# A nanobody against a RelE/ParE family toxin

Hydrophobic side chains and carboxylates lie close together on this largely helical site. A binder has to cover the nonpolar surface without leaving the neighbouring acids stripped of water and short of partners. The target is a type II toxin-antitoxin system RelE/ParE family toxin from Planctomycetia, possibly one domain of it, and the binder is a 119-residue nanobody.

Target sequence: MKPARLHSLAQAEIVRAVAFYNDARAGLGDEFADEVEAAIARIERHPKAAPPDRNGYRKCVVGKRFPYAIFYYEYDAHVWVASVYHSSREPDAWTDRTPETGDSN

Starting nanobody: QVQLVESGGGLVQAGGTLKLSCAASGSISSIYLMAWYRQAPGKQRELVASIRNYFPPEYADSVKGRFTISKDNAENTLYLRMNSLKPEDTAVYYCKASRPRDDVKEDYWGQGTQVTVSS

This is the structural model for those sequences.
Amino acid sequence: MKPARLHSLAQAEIVRAVAFYNDARAGLGDEFADEVEAAIARIERHPKAAPPDRNGYRKCVVGKRFPYAIFYYEYDAHVWVASVYHSSREPDAWTDRTPETGDSN
Amino acid sequence: QVQLVESGGGLVQAGGTLKLSCAASGSISSIYLMAWYRQAPGKQRELVASIRNYFPPEYADSVKGRFTISKDNAENTLYLRMNSLKPEDTAVYYCKASRPRDDVKEDYWGQGTQVTVSS
Repeated sequence: MKPARLHSLAQAEIVRAVAFYNDARAGLGDEFADEVEAAIARIERHPKAAPPDRNGYRKCVVGKRFPYAIFYYEYDAHVWVASVYHSSREPDAWTDRTPETGDSN
Repeated sequence: QVQLVESGGGLVQAGGTLKLSCAASGSISSIYLMAWYRQAPGKQRELVASIRNYFPPEYADSVKGRFTISKDNAENTLYLRMNSLKPEDTAVYYCKASRPRDDVKEDYWGQGTQVTVSS
């Protein structure tokens, strides 16, 4: 099991998505947050289970109800989450992200 | 199985401070959400504050600025520091923990601790 660390922009993406879904229907954003947390927990337990995507990253879908995926990279002591990204948006929006201070170890 | 044991409740005068604790034990490594709820007599149980692994803490509007939720991961203990207590904060306070199971969440609840705020 490897603990997850999120890029600050990935954190911003999930907070923004929660707000969007809560505006659409009361409580829906909380359901999204639960699915994101569950998906990250699966990544932490099984960092190699999700299929490879691009540039050495792996892609883990967030639940069937939400069109989001978690893009992450496995390091020796942790997994680094680069993005939690909507499937219909431009796929290159997060690929230039680099680990922040302390994230790459 | 997750067990939650609350403590720290009691009788306090308005304007006072209490700190609630919730010790978690059992199969706790996958817990991703912990929260405090409260229920006053004749009212529905309501969320007070929650903390997730990857999100800022959230608070009910009625307690923002007065209450602080925190978690000690080394001790597996959830806290609620309650400042500037008001009589309307009088309720039984419950600890909740959630973990994933087969793409659904499992919720666990403590037994509750009584908080009584006198004027």

Nothing here is measured: the structures are predictions, and every statement about binding is inferred from them. Numbering runs sequentially along each chain and follows no antibody scheme. Substitutions are always in the nanobody, and each candidate is compared with the parent, the best design up to that point. The first parent is the starting nanobody, which has no reliably predicted position on the target.

## The three CDR loops

The first candidate changes glutamate 58 to lysine in CDR2 and lysine 105 to methionine in CDR3. Predicted affinity decreases. One substitution reverses a charge and the other removes one, but neither design docks convincingly, so there are no contacts to explain the difference.

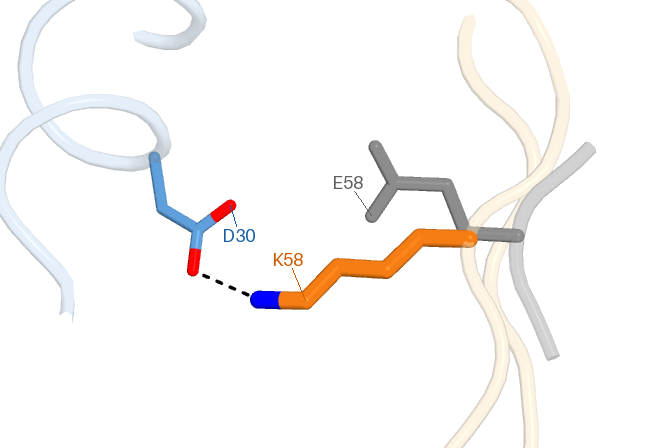
Glutamate 58 to lysine near target Asp30, with the old side chain gray, the new one orange and target residues blue. Each close-up shows one of several predicted models, with close polar atoms joined by dashes; only those that persist from model to model count as bonds in the text.

Changing tyrosine 32 to aspartate in CDR1 and arginine 52 to lysine in CDR2 gives a candidate that scores below the parent. Its placement is again uncertain. An extra carboxylate may be unwelcome near an acidic surface, although the two effects cannot be separated.

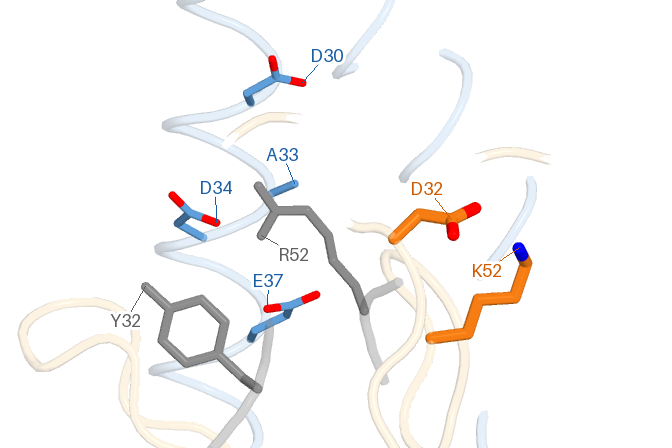
Tyrosine 32 to aspartate and arginine 52 to lysine, with target Asp30, Ala33, Asp34 and Glu37.

With tyrosine 54 to phenylalanine in CDR2 and lysine 105 to arginine, the modelled interaction gets stronger. A well-defined complex now emerges. Phe54 rests against target Ala4, Leu6, Glu37 and Ile40, and its backbone hydrogen-bonds to target Gln11 and Glu37. The binder's Arg105 forms a salt bridge with target Asp34. A nonpolar ring suits the first environment and a guanidinium group the second, so either could contribute. This candidate becomes the parent.

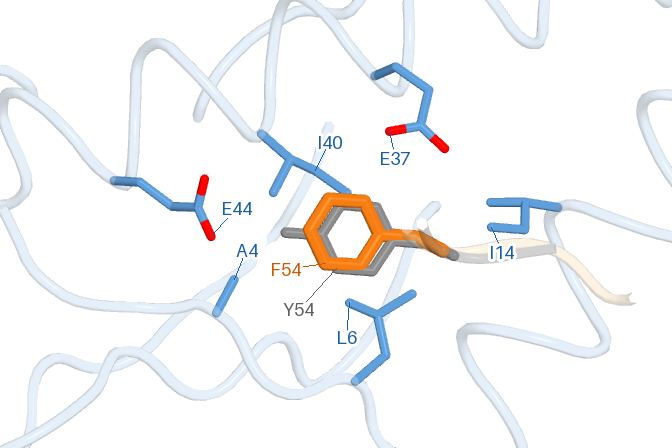
Tyrosine 54 to phenylalanine among target Ala4, Leu6, Ile14, Glu37, Ile40 and Glu44.

Next comes leucine 33 to serine in CDR1, and predicted affinity is much lower. Leu33 has no consistent contact with the target, yet without it the complex can no longer be modelled with confidence. The contacts do not explain this; the leucine may support the surrounding loops.

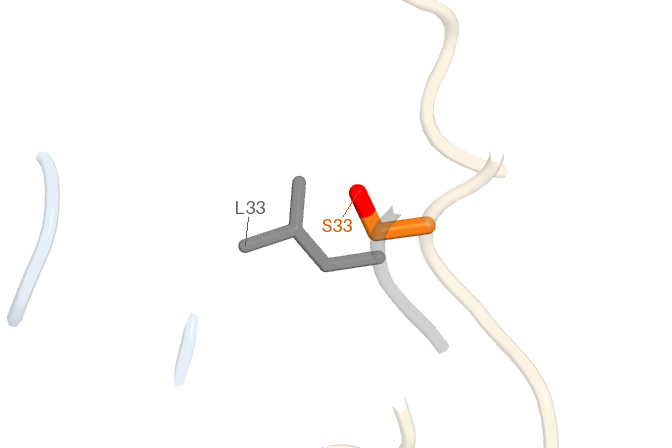
Leucine 33 to serine, with no target residue close enough to be drawn.

Glutamate 58 to asparagine is paired with proline 100 to tyrosine in CDR3. Predicted affinity increases. The binder's Glu58 sits near the like charge of target Asp30, whereas neutral Asn58 makes no lasting contact. Tyr100 reaches target Ala38, adding packing that the proline lacks. Relief of repulsion and the new contact are both plausible causes, and both substitutions pass into the new parent.

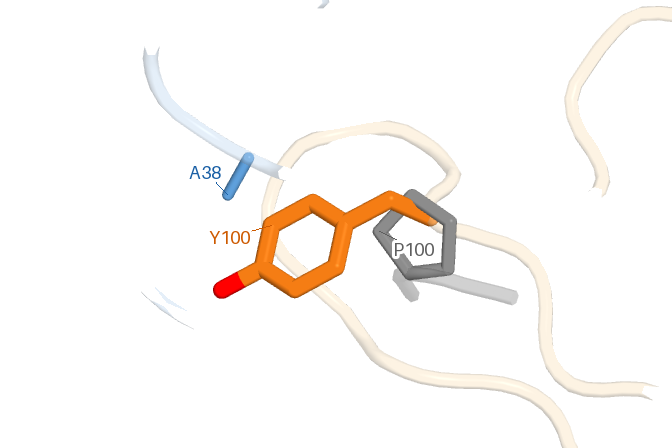
Proline 100 to tyrosine beside target Ala38.

## CDR2 and the hydrophobic patch

A candidate combining phenylalanine 55 to isoleucine in CDR2 with tyrosine 100 to phenylalanine scores about level with the parent. Phe55 spans target Ile14, Val18, Ala33, Val36 and Glu37, of which the smaller isoleucine retains only Ile14 and Ala33. Phe100, meanwhile, touches target Glu37 as well as Ala38. A loss and a gain may be cancelling, and the parent stays as it is.

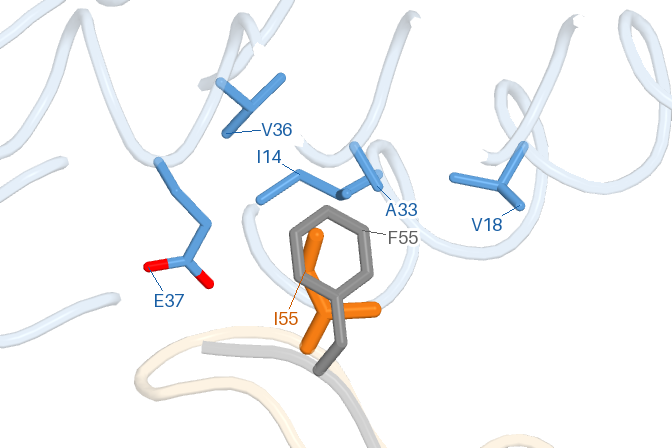
Phenylalanine 55 to isoleucine, with target Ile14, Val18, Ala33, Val36 and Glu37.

Changing phenylalanine 54 back to tyrosine makes the modelled interaction weaker. Tyr54 gains a hydrogen bond to target Glu44 and a backbone bond to Gln11, and still packs against Leu6, Glu37 and Ile40, but it loses Ala4. Extra hydrogen bonds need not pay for altered packing, especially when the groups involved could bond to water instead. This single substitution shows a preference for phenylalanine at 54, probably a matter of fit.

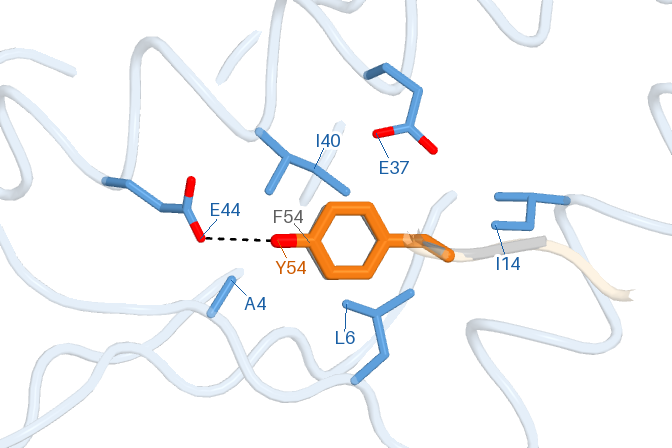
Phenylalanine 54 to tyrosine, with target Ala4, Leu6, Ile14, Glu37, Ile40 and Glu44.

When CDR2 takes both asparagine 53 to arginine and phenylalanine 54 to tryptophan, predicted affinity is lower. Arg53 forms salt bridges with target Glu37 and Glu44, the binder's Arg52 gains one with Asp30, and Trp54 keeps the phenylalanine's packing partners. However, positions 53 and 54 both lose their backbone hydrogen bonds to target Glu37, while the binder's Tyr32 and Arg105 lose contact with Asp34. The larger side chains seem to shift the interface, trading existing contacts for less useful ion pairs.

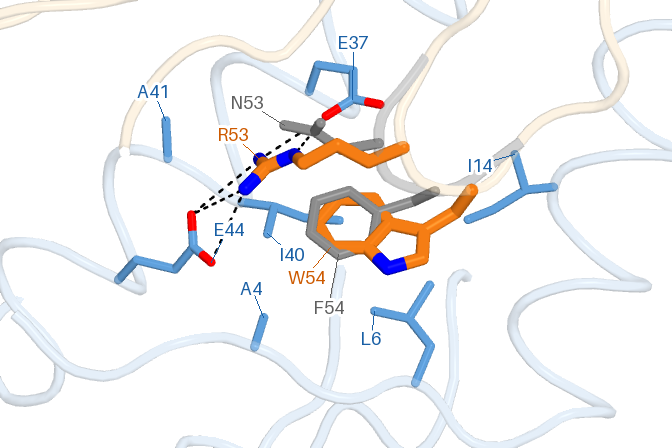
Asparagine 53 to arginine and phenylalanine 54 to tryptophan, with target Ala4, Leu6, Ile14, Glu37, Ile40, Ala41 and Glu44.

Phenylalanine 55 to lysine, together with arginine 105 to histidine, scores far below the parent. No dependable binding geometry remains. Lysine would bring a charge into the mostly hydrophobic patch that Phe55 covers, and histidine, shorter and usually neutral, is a poor replacement for arginine opposite target Asp34. Either could account for the loss.

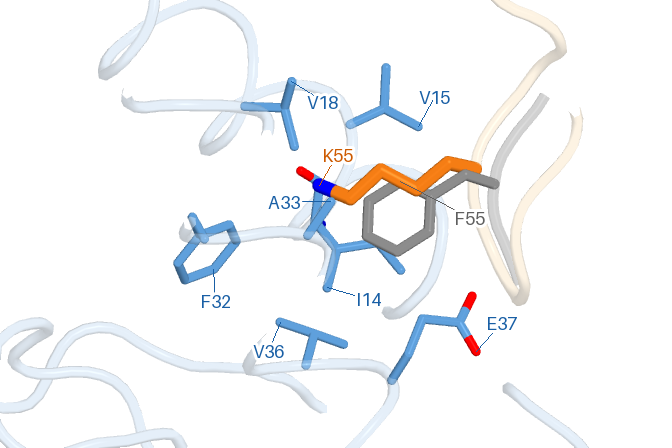
Phenylalanine 55 to lysine, laid onto the parent's pose, with target Ile14, Val15, Val18, Phe32, Ala33, Val36 and Glu37.

## Around target Asp34 and Glu37

Leucine 33 to serine is now tried in the current parent, and predicted affinity decreases sharply. This time a complex is resolved, with Ser33 just grazing target Asp34 and the binder's Tyr100 gaining target Ala41. Neither contact explains so large a drop. The same result in two backgrounds strengthens the inference that Leu33 helps to shape the binding surface.

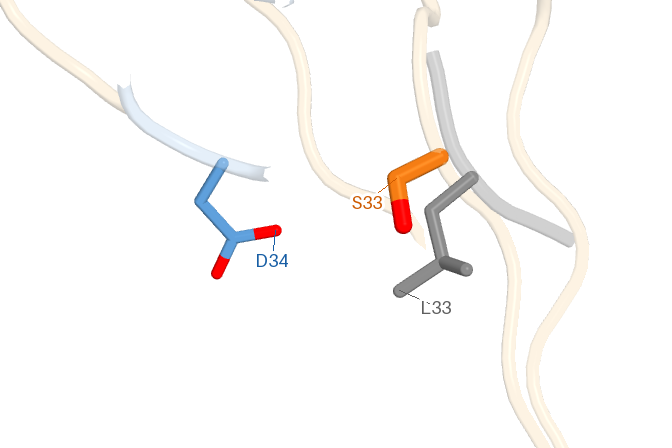
Leucine 33 to serine near target Asp34.

With arginine 52 to tryptophan, the modelled interaction gets much weaker. In the parent, Arg52 lies along target Ala33 and Glu37 and forms a salt bridge with Asp34. A rigid, uncharged indole cannot replace that ion pair, and the candidate has no trustworthy docking position.

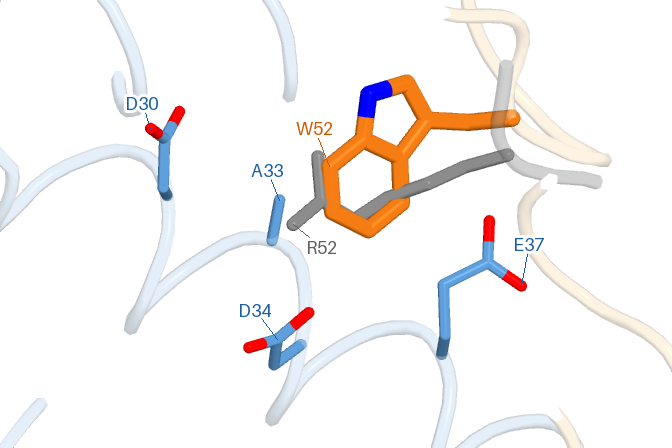
Arginine 52 to tryptophan, with target Asp30, Ala33, Asp34 and Glu37.

For arginine 52 to histidine, predicted affinity is far lower than the parent's. The binding mode is again undefined. Since a small ring fares badly too, bulk alone is an unlikely explanation. The position seems to need arginine's reach and dependable positive charge.

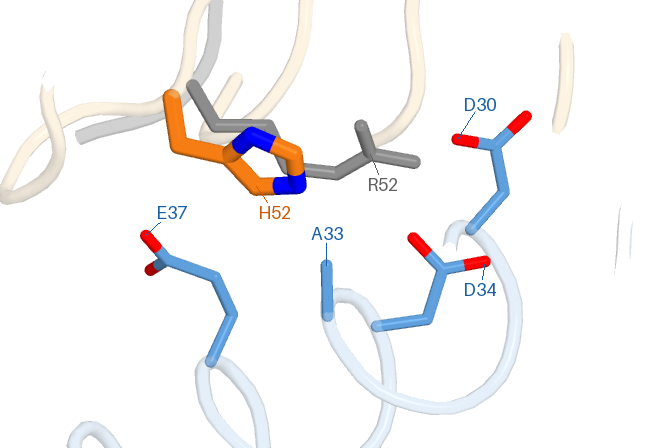
Arginine 52 to histidine, with target Asp30, Ala33, Asp34 and Glu37.

The candidate with tyrosine 32 to glycine and tyrosine 100 to asparagine scores well below the parent, by a wide margin. Tyr32 packs against target Asp34 and Glu37, while glycine only brushes Glu37. Asn100 exchanges packing on target Ala38 for a hydrogen bond to Asp34, and the binder's Arg52 gains a salt bridge with Glu37. In CDR2, Phe54 loses target Ala4 and its backbone bond to Glu37, and Phe55 loses Val36. Removing two rings appears to loosen the wider interface more than the new polar contacts can repair.

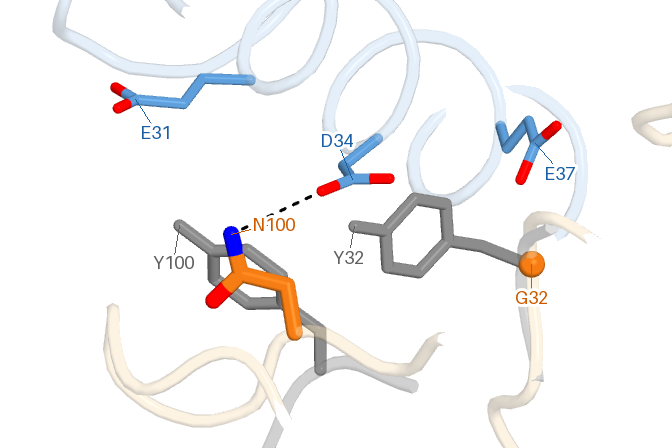
Tyrosine 32 to glycine and tyrosine 100 to asparagine, with the old binder laid onto the new pose and target Glu31, Asp34 and Glu37 drawn.

Tyrosine 32 to arginine plus arginine 52 to tyrosine swaps the two side chains, and predicted affinity decreases steeply. Tyr52 still lies against target Ala33 and Glu37 but cannot form the Asp34 salt bridge. Arg32 does not take over that role and instead packs against target Ala41. The binder's Leu33 and Leu47 pick up target Asp34 and Asp30 respectively, while Phe55 loses Val18 and Val36. The overall composition is unchanged, which suggests that the placement of the charge and the ring is what counts.

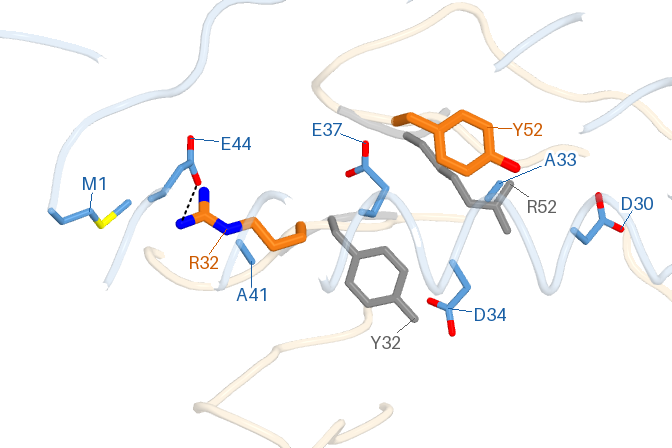
Tyrosine 32 to arginine and arginine 52 to tyrosine, with target Met1, Asp30, Ala33, Asp34, Glu37, Ala41 and Glu44.

## Loop positions along the target helices

Phenylalanine 55 to tryptophan arrives with aspartate 103 to asparagine in CDR3. The modelled interaction gets weaker. Trp55 gains target Gln11 but gives up Val18, and the neighbouring Pro56 loses target Val15. The binder's Phe54 picks up target Glu44 while losing Ala4 and its backbone bond to Glu37. The larger ring probably displaces the loop, though Asn103 may share the blame, since it drops the aspartate's marginal contact with target Arg42.

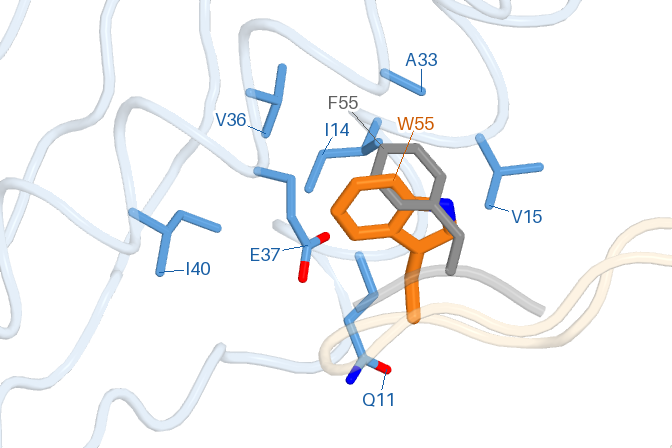
Phenylalanine 55 to tryptophan, with target Gln11, Ile14, Val15, Ala33, Val36, Glu37 and Ile40.

After asparagine 53 to aspartate and proline 56 to phenylalanine, both in CDR2, predicted affinity is much lower. The nanobody's position becomes uncertain. Asp53 would put a negative charge beside target Glu37, to which the Asn53 backbone bonds. Replacing Pro56 alters the contact with target Val15 and removes a constraint on the loop. Which matters more is unresolved.

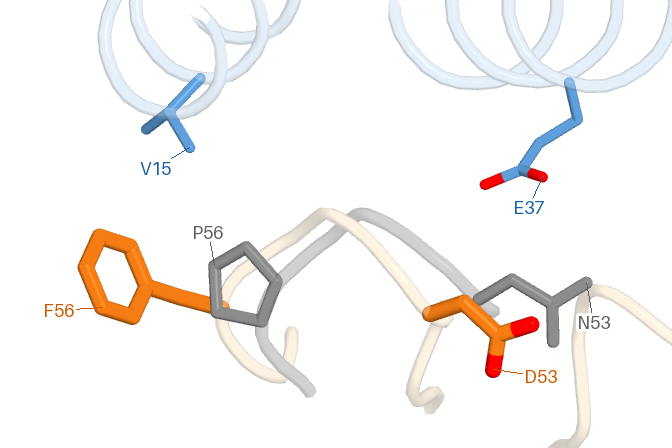
Asparagine 53 to aspartate and proline 56 to phenylalanine, with target Val15 and Glu37.

Tyrosine 32 to aspartate, this time alone, scores far below the parent. No credible complex is predicted. A ring that rests on target Asp34 and Glu37 gives way to a carboxylate that would repel both. Together with the glycine and arginine candidates, this suggests that the tyrosine's broad packing surface matters as well as the absence of negative charge.

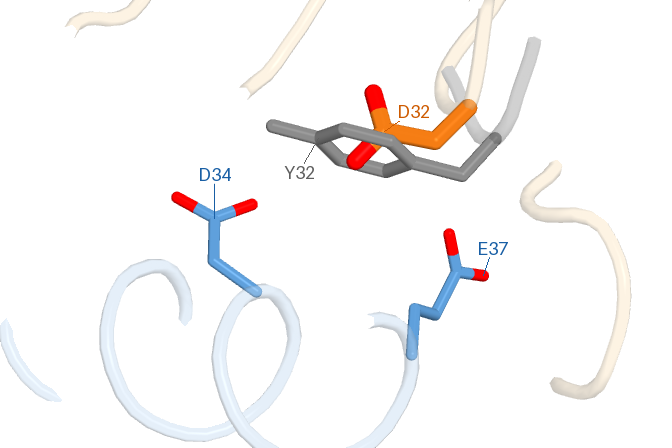
Tyrosine 32 to aspartate beside target Asp34 and Glu37.

With tyrosine 100 to phenylalanine on its own, predicted affinity increases. Phe100 keeps the contact with target Ala38 and adds Glu37, perhaps because the ring sits closer without its hydroxyl. This also implies that isoleucine at 55 offsets a real predicted gain in the earlier pairing. The substitution is kept.

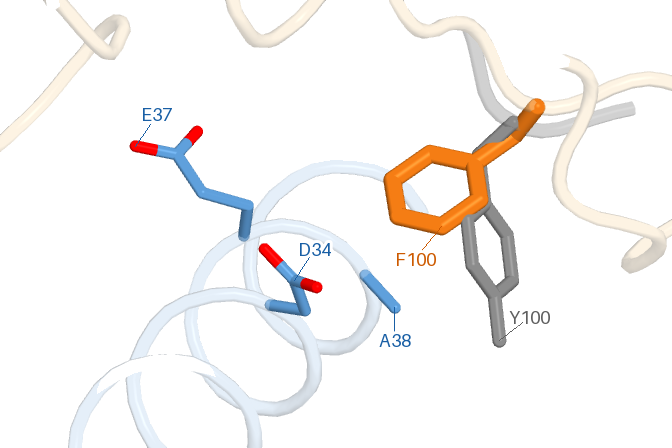
Tyrosine 100 to phenylalanine, with target Asp34, Glu37 and Ala38.

## The assembled interface

That candidate is the best overall, with a confidently modelled interface and a predicted affinity far higher than the starting nanobody's. It carries tyrosine 54 to phenylalanine, glutamate 58 to asparagine, proline 100 to phenylalanine and lysine 105 to arginine.

Final nanobody: QVQLVESGGGLVQAGGTLKLSCAASGSISSIYLMAWYRQAPGKQRELVASIRNFFPPNYADSVKGRFTISKDNAENTLYLRMNSLKPEDTAVYYCKASRFRDDVREDYWGQGTQVTVSS

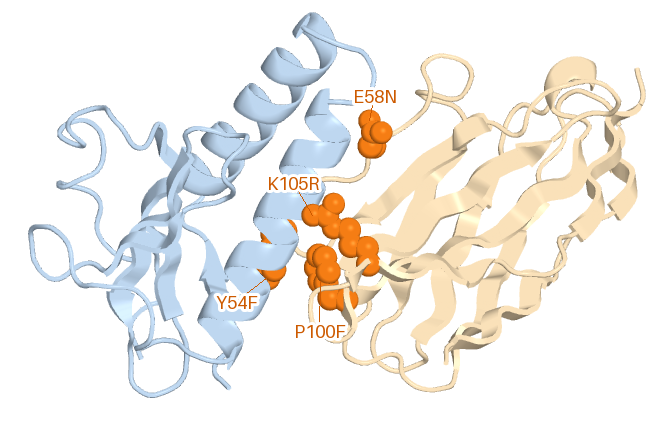
The whole final complex, with the target pale blue, the binder pale orange and side chains that differ from the start as orange spheres.

## What this target wants

The predictions favor a CDR2 that covers the hydrophobic patch with two phenylalanines. Phe54 reaches target Ala4 and Leu6 on the strand and Ile40 on a helix. Phe55 spans target Ile14, Val18, Ala33 and Val36, with the binder's Pro56 against Val15. Both rings also touch target Glu37, which receives backbone hydrogen bonds from binder positions 53 and 54.

On the acidic face, the models favor well-placed arginines flanked by rings. The binder's Arg52 and Arg105 both pair with target Asp34, and Arg52 also bonds to the backbone of Asp30. The evidence is firmer for Arg52, since position 105 is never varied alone. Binder Tyr32 covers target Asp34 and Glu37, and Phe100 covers Glu37 and Ala38. Leu33 is worth keeping in the binder despite its lack of steady contact.

The predictions argue against acidic side chains at binder position 32 and, less certainly, at 53 and 58. They disfavor rings in place of Arg52, tyrosine at 54 and, on evidence from paired substitutions, tryptophan at 54 or 55 and isoleucine or lysine at 55. Above all, they discourage gaining a hydrogen bond or salt bridge at the expense of CDR2's close fit.